Designing a minibinder against cobalt-precorrin 5A hydrolase

The site on this Pseudomonas enzyme posed a problem of mixed chemistry. A largely nonpolar helix face lay between loops and charged side chains, so a binder had to cover the greasy surface while accommodating both acids and bases around it.

Target sequence: MIVIGIGCRRHCVVGALRELLALALVQCPGQVPRGLASHRLKANEPALLALADELRLPLFTYDSPALAHLHPRLTHHSAITLERTGCAGVAESAALAHCEYLTGQPALLRVARIANGQATLAIAQGTP

Starting binder, 63 residues: NRREEHEKIMEELRKLYKYAKKMLRRVKRSRGGNKKEIRHLKRLMKLIARLFIHVFKIMIHSQ

Nothing was measured in a laboratory: the structures and outcomes alike were computed.

The target helix presented Leu21, Ala22, Leu23, Leu25 and Val26, flanked by Arg18, Glu19 and Gln27. Pro29 and Pro33 lay in the following loop, with Glu54, Leu55 and Arg56 nearby. The binder's first helix met the site through Arg14, Tyr17 and Lys21, and its second through Ala49, Phe52, Ile53, Phe56, Lys57, Ile60 and His61. Each variant was made from the best design so far, called the template, and compared with it.

Variant 1. K46E was evaluated, and the predicted verdict was strongly detrimental. Lys46, on the binder's second helix, had only grazed target Glu19 and Leu23, and the glutamate grazed Glu19 alone. Little contact was lost, but an acid now faced an acid, so charge repulsion was the likely cost.

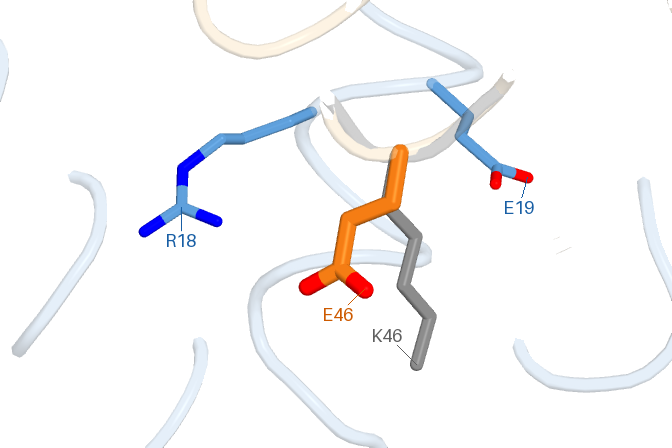
K46E near target Arg18 and Glu19, with the old binder laid onto the new pose, the old side chain gray, the new one orange and target residues blue. Each close-up shows one of several predicted models, with close polar atoms joined by dashes; the text goes by what most predictions agree on, which may be fewer bonds.

Variant 2. L13A, A49K and F56Y together were classified as greatly reducing predicted affinity. Binder Leu13 had brushed target Val26, binder Ala49 had sat against target Ala22 and Leu23, and binder Phe56 had covered target Pro33 and Leu55. The variant had no reliable pose. A long, charged lysine may have fitted badly in the alanine's nonpolar space, but no edit was isolated.

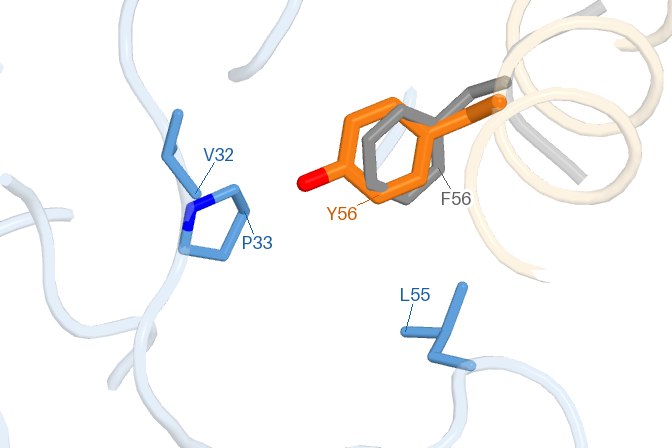
F56Y beside target Val32, Pro33 and Leu55.

Variant 3. With K21Y, F52L and H61E, the modelled association seemed to hold, and the template stayed. Binder position 21 lost its hydrogen bond to target Gln27, and position 61 kept only a faint contact with target Arg56. Binder Leu52 still lay on target Leu25 and Val26. The pose shifted, drawing binder Ala49 off target Ala22 and Leu23 while binder Glu7 and Met10 reached target Gly30, so new contacts may have offset the losses.

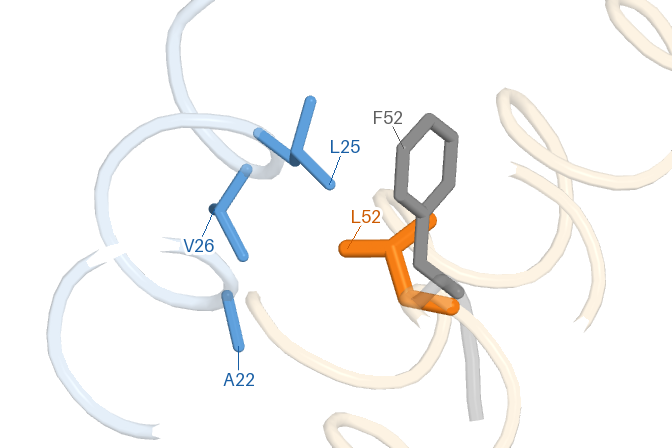
F52L with target Ala22, Leu25 and Val26.

Variant 4. Against the template, R14K, A49R and I53H were predicted to leave a far poorer binder. Binder Arg14 had rested on target Val26 and Pro29 and hydrogen-bonded to the Cys28 backbone, while binder Ala49 and Ile53 had covered target Leu21, Ala22 and Leu23. No dependable pose remained. Putting two polar groups on that nonpolar patch was a plausible cause, though the edits could not be separated.

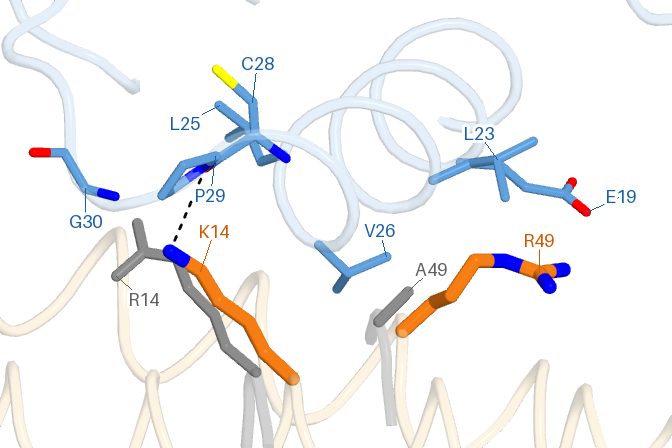
R14K and A49R with target Glu19, Leu23, Val26, Cys28 and Pro29.

Variant 5. In summary, K46R was a neutral change in the predictions and was not kept. Like the lysine, binder Arg46 lightly touched target Glu19 and Leu23. Both bases were tolerated where an acid was not, which supported the inference that charge mattered here.

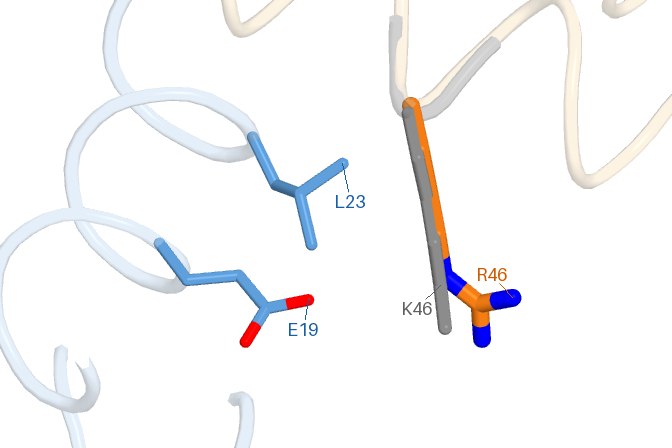
K46R beside target Glu19 and Leu23.

Variant 6. R14H was assessed as a predicted gain and became the template. On the binder's first helix, His14 hydrogen-bonded to the backbone of target Val26, where arginine had bonded to that of Cys28. It lay against target Gln27 and Pro29, and binder Ala49 gained contact with target Val26. A shorter polar side chain may have let the binder settle closer to the end of the target helix.

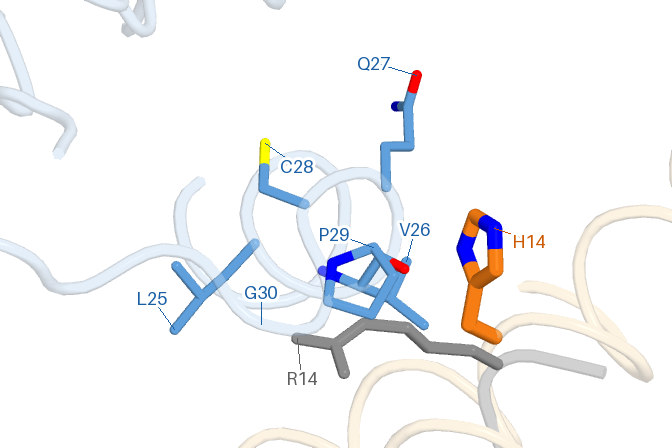
R14H with target Val26, Gln27, Cys28 and Pro29.

Variant 7. Y17H, F52L and K57R drew a strongly detrimental prediction. The pose moved: binder position 17 left target Val26 and Gln27 for Leu23, and position 52 left target Leu25 and Val26 for Ala22. Binder Arg57 replaced lysine's salt bridge to target Glu54 with a backbone hydrogen bond and sat near the like charge of target Arg56. F52L had been tolerated in variant 3, so the other edits or their combination may have mattered.

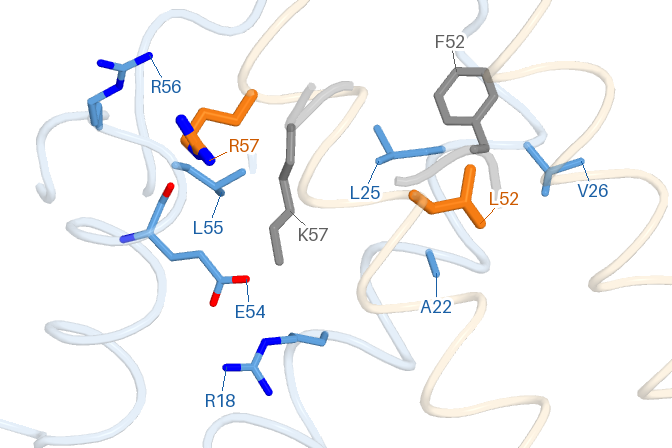
K57R and F52L with target Ala22, Leu25, Val26, Glu54 and Arg56.

Variant 8. The combination of K46I, F52I and F56I was classed as sharply lowering computed affinity. Binder Ile46 made no steady contact, Ile52 kept target Val26 but lost Leu25, and Ile56 kept target Leu25 and Pro33 but lost Leu55. The branched side chains probably covered less surface than the rings, although losing the charge near target Glu19 could also have contributed.

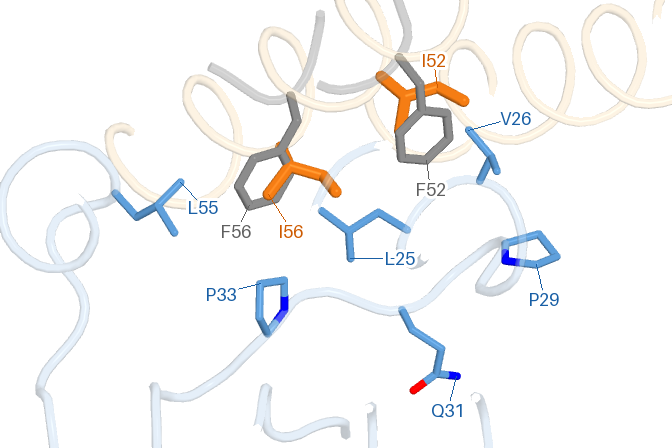
F56I and F52I with target Leu25, Val26, Pro33 and Leu55.

Variant 9. With H14S, predicted binding appeared to hold, and histidine stayed in the template. Binder Ser14 kept the hydrogen bond to the target Val26 backbone and the contact with Pro29, but lost Gln27. The ring thus seemed dispensable, provided a compact side chain could make that bond.

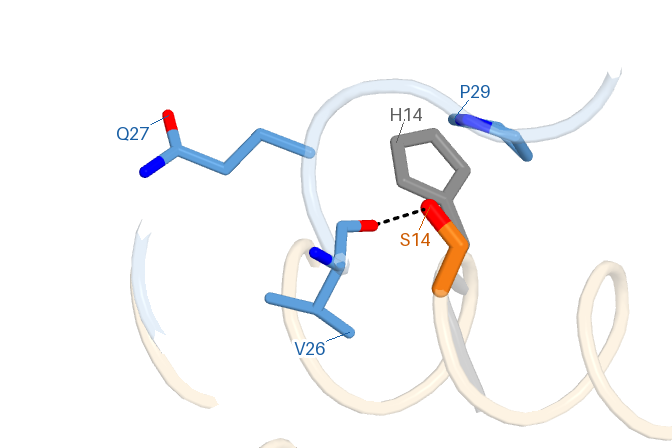
H14S beside target Val26, Gln27 and Pro29.

Variant 10. L13F, K46P and F56D were expected to make a much poorer binder than the template. No credible pose was found. Binder Leu13 and Lys46 had been marginal contacts, whereas Phe56 had covered target Leu25, Pro33 and Leu55. An aspartate on that greasy surface or a proline within the binder's helix could each have been enough.

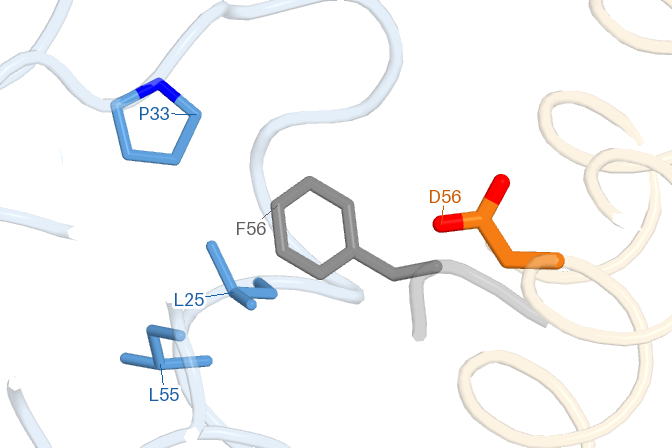
F56D with target Leu25, Pro33 and Leu55.

Variant 11. R50Q amounted to a neutral change in the model and was set aside. Arginine and glutamine at this position on the binder's second helix both just reached target Ala22, so the charge apparently added little.

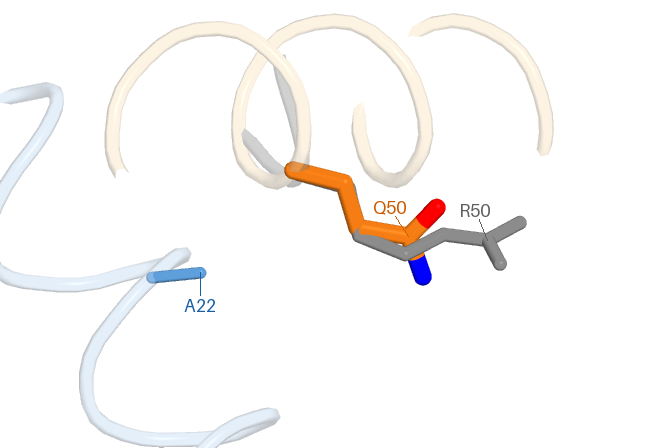
R50Q near target Ala22.

Variant 12. F52M was evaluated, and the predicted verdict was a loss. Binder Phe52 had lain across target Leu25 and Val26, but methionine met Ala22 instead. The pose shifted, and binder His14 lost its backbone hydrogen bond and its contacts with target Gln27 and Pro29. The flexible chain may have held the binder in register less well than the ring.

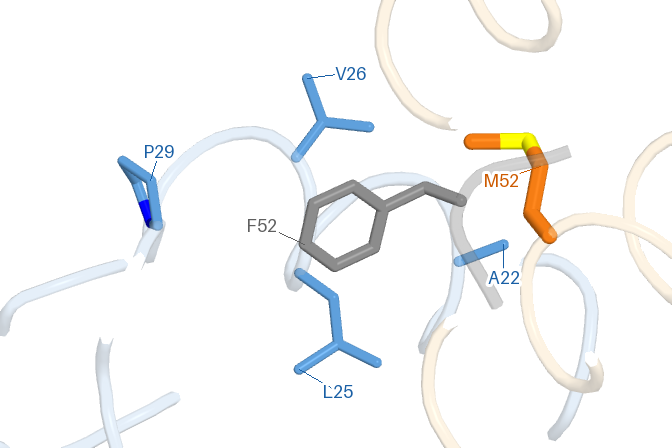
F52M with target Ala22, Leu25, Val26 and Pro29.

Variant 13. R50S was judged inconsequential for predicted binding and was not adopted. Binder Ser50 skimmed target Ala22 as arginine had, suggesting that length mattered as little as charge at this peripheral position.

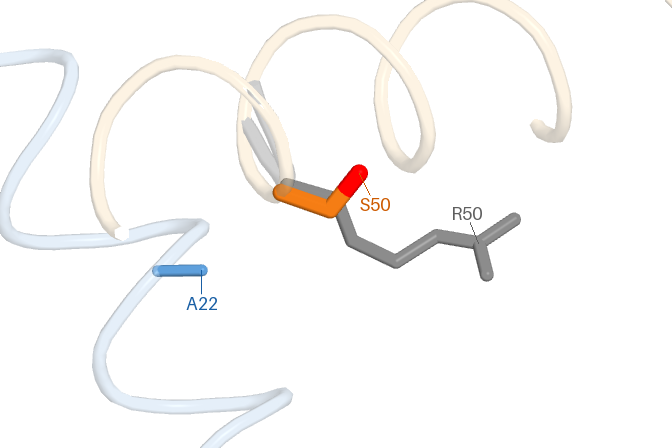
R50S near target Ala22.

Variant 14. A49H, F56Y and I60Q were classified as severely reducing modelled affinity. Binder Ala49 had nestled against target Ala22, Leu23 and Val26, Phe56 against target Leu25, Pro33 and Leu55, and Ile60 against target Leu55. All three became more polar, and the pose could no longer be placed with confidence. A larger residue at binder position 49 had again accompanied a steep drop, though not by itself.

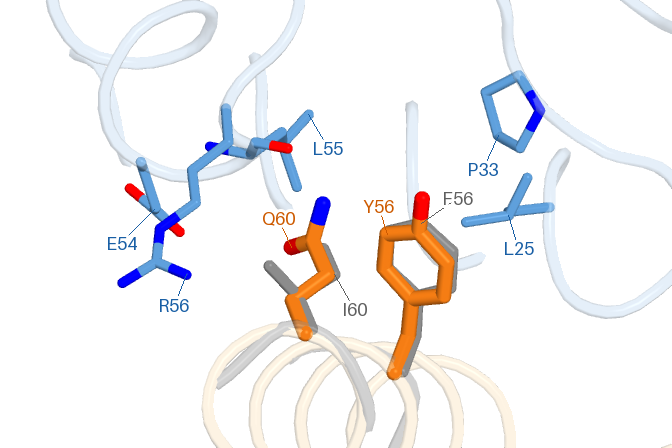
F56Y and I60Q with target Leu25, Pro33, Leu55 and Arg56, the variant laid onto the earlier design's pose.

Variant 15. With A49Y, the computed association seemed to deteriorate greatly. Binder Tyr49 kept target Ala22 and hydrogen-bonded to Glu19, but lost Leu23 and Val26. The pose shifted, and binder His14 gave up its bond to the target Val26 backbone. This single edit suggested that the helices met too closely here for a bulky side chain, which would also fit the lysine, arginine and histidine variants.

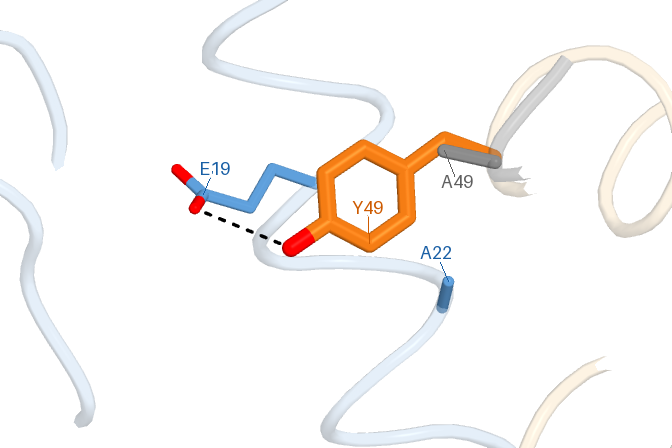
A49Y beside target Glu19 and Ala22, with the old binder laid onto the new pose.

Variant 16. I48A was predicted to leave the binder about as good as the template, which was retained. Both side chains at binder position 48 only brushed target Val26, and binder Phe52 picked up target Pro29. The isoleucine's bulk seemed to do little at the interface.

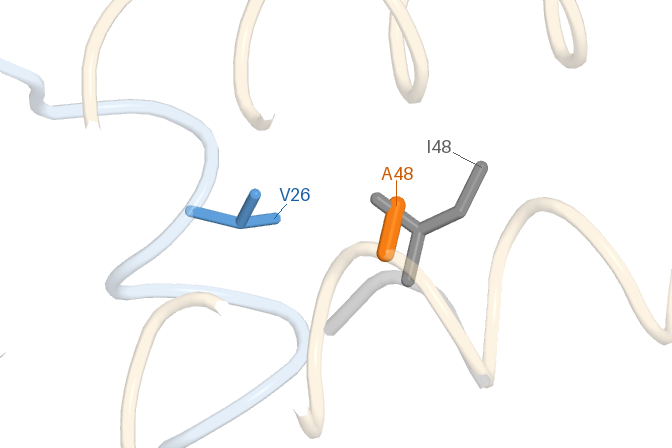
I48A near target Val26.

Variant 17. Y17F, I53L and H61R added up to a predicted improvement and formed the new template. Binder Phe17 added target Leu23 to the tyrosine's contacts with Val26 and Gln27, and binder Leu53 added target Arg18 to the isoleucine's contacts with Leu21 and Ala22. Binder Arg61 hydrogen-bonded to the target Glu54 backbone and still lay against target Arg56, despite their like charges. Binder Phe56 lost target Leu55. Broader packing and the new bond may both have helped, but no edit could take the credit alone.

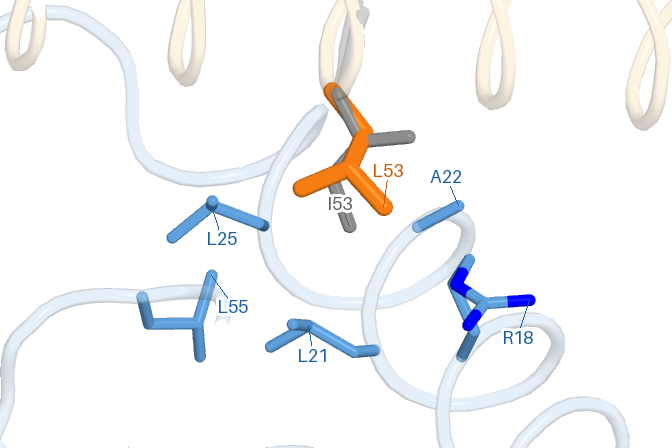
I53L with target Arg18, Leu21, Ala22, Leu25 and Leu55.

Variant 18. F56Y was assessed as neutral in the predictions, so phenylalanine stayed. Binder Tyr56 covered the same target residues, Leu25 and Pro33, and the hydroxyl appeared to cost nothing. This pointed toward the accompanying edits in variants 2 and 14, although those had different templates.

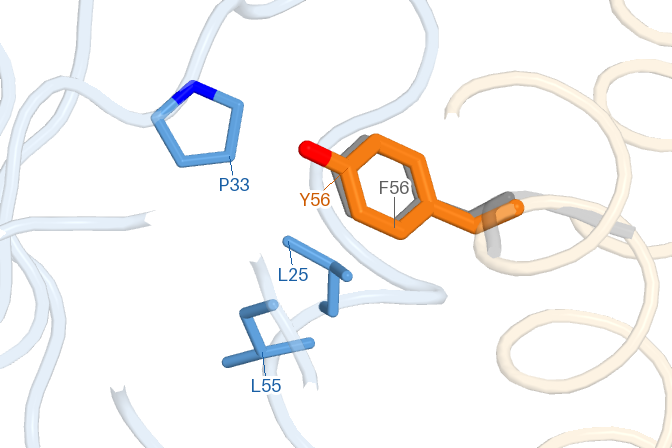
F56Y with target Leu25, Pro33 and Leu55.

The best design was variant 17, carrying R14H, Y17F, I53L and H61R. It was predicted to bind better than the start, and its interface was modelled with confidence.

Final binder: NRREEHEKIMEELHKLFKYAKKMLRRVKRSRGGNKKEIRHLKRLMKLIARLFLHVFKIMIRSQ

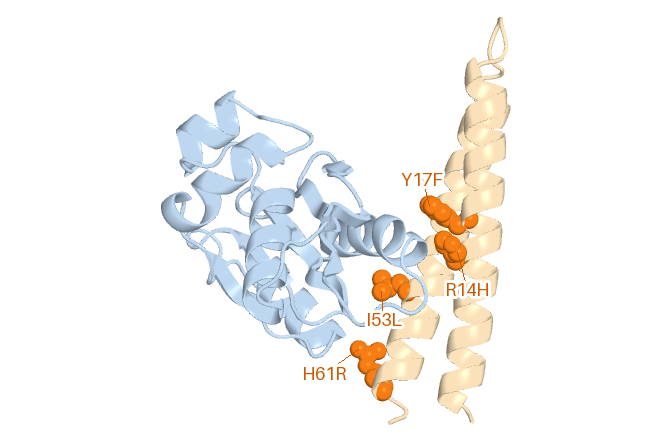
The whole final complex, with the target pale blue, the binder pale orange and side chains that differ from the start as orange spheres.

The predictions favored a close nonpolar fit over target Leu21 to Val26. Binder position 49 suited alanine, and every variant with a larger residue there fared far worse. Phenylalanine suited binder position 52, over target Leu25 and Val26, where methionine fell short and leucine held in only one combination. Binder position 56 accepted either phenylalanine or tyrosine against target Leu25 and Pro33. Binder Phe17, Leu53 and Ile60 completed the nonpolar cover, though none was tested alone.

At the rim, the predictions favored a compact hydrogen-bonding residue, histidine or serine, at binder position 14, facing the target Val26 backbone. They also favored a base at binder position 46, whose lysine formed a salt bridge with target Glu19 in the final model. Binder Lys57 and Arg61 engaged target Glu54, with their individual worth unresolved, while binder positions 48 and 50 tolerated smaller residues. The clearest things to avoid were bulk at binder position 49 and an acid at 46.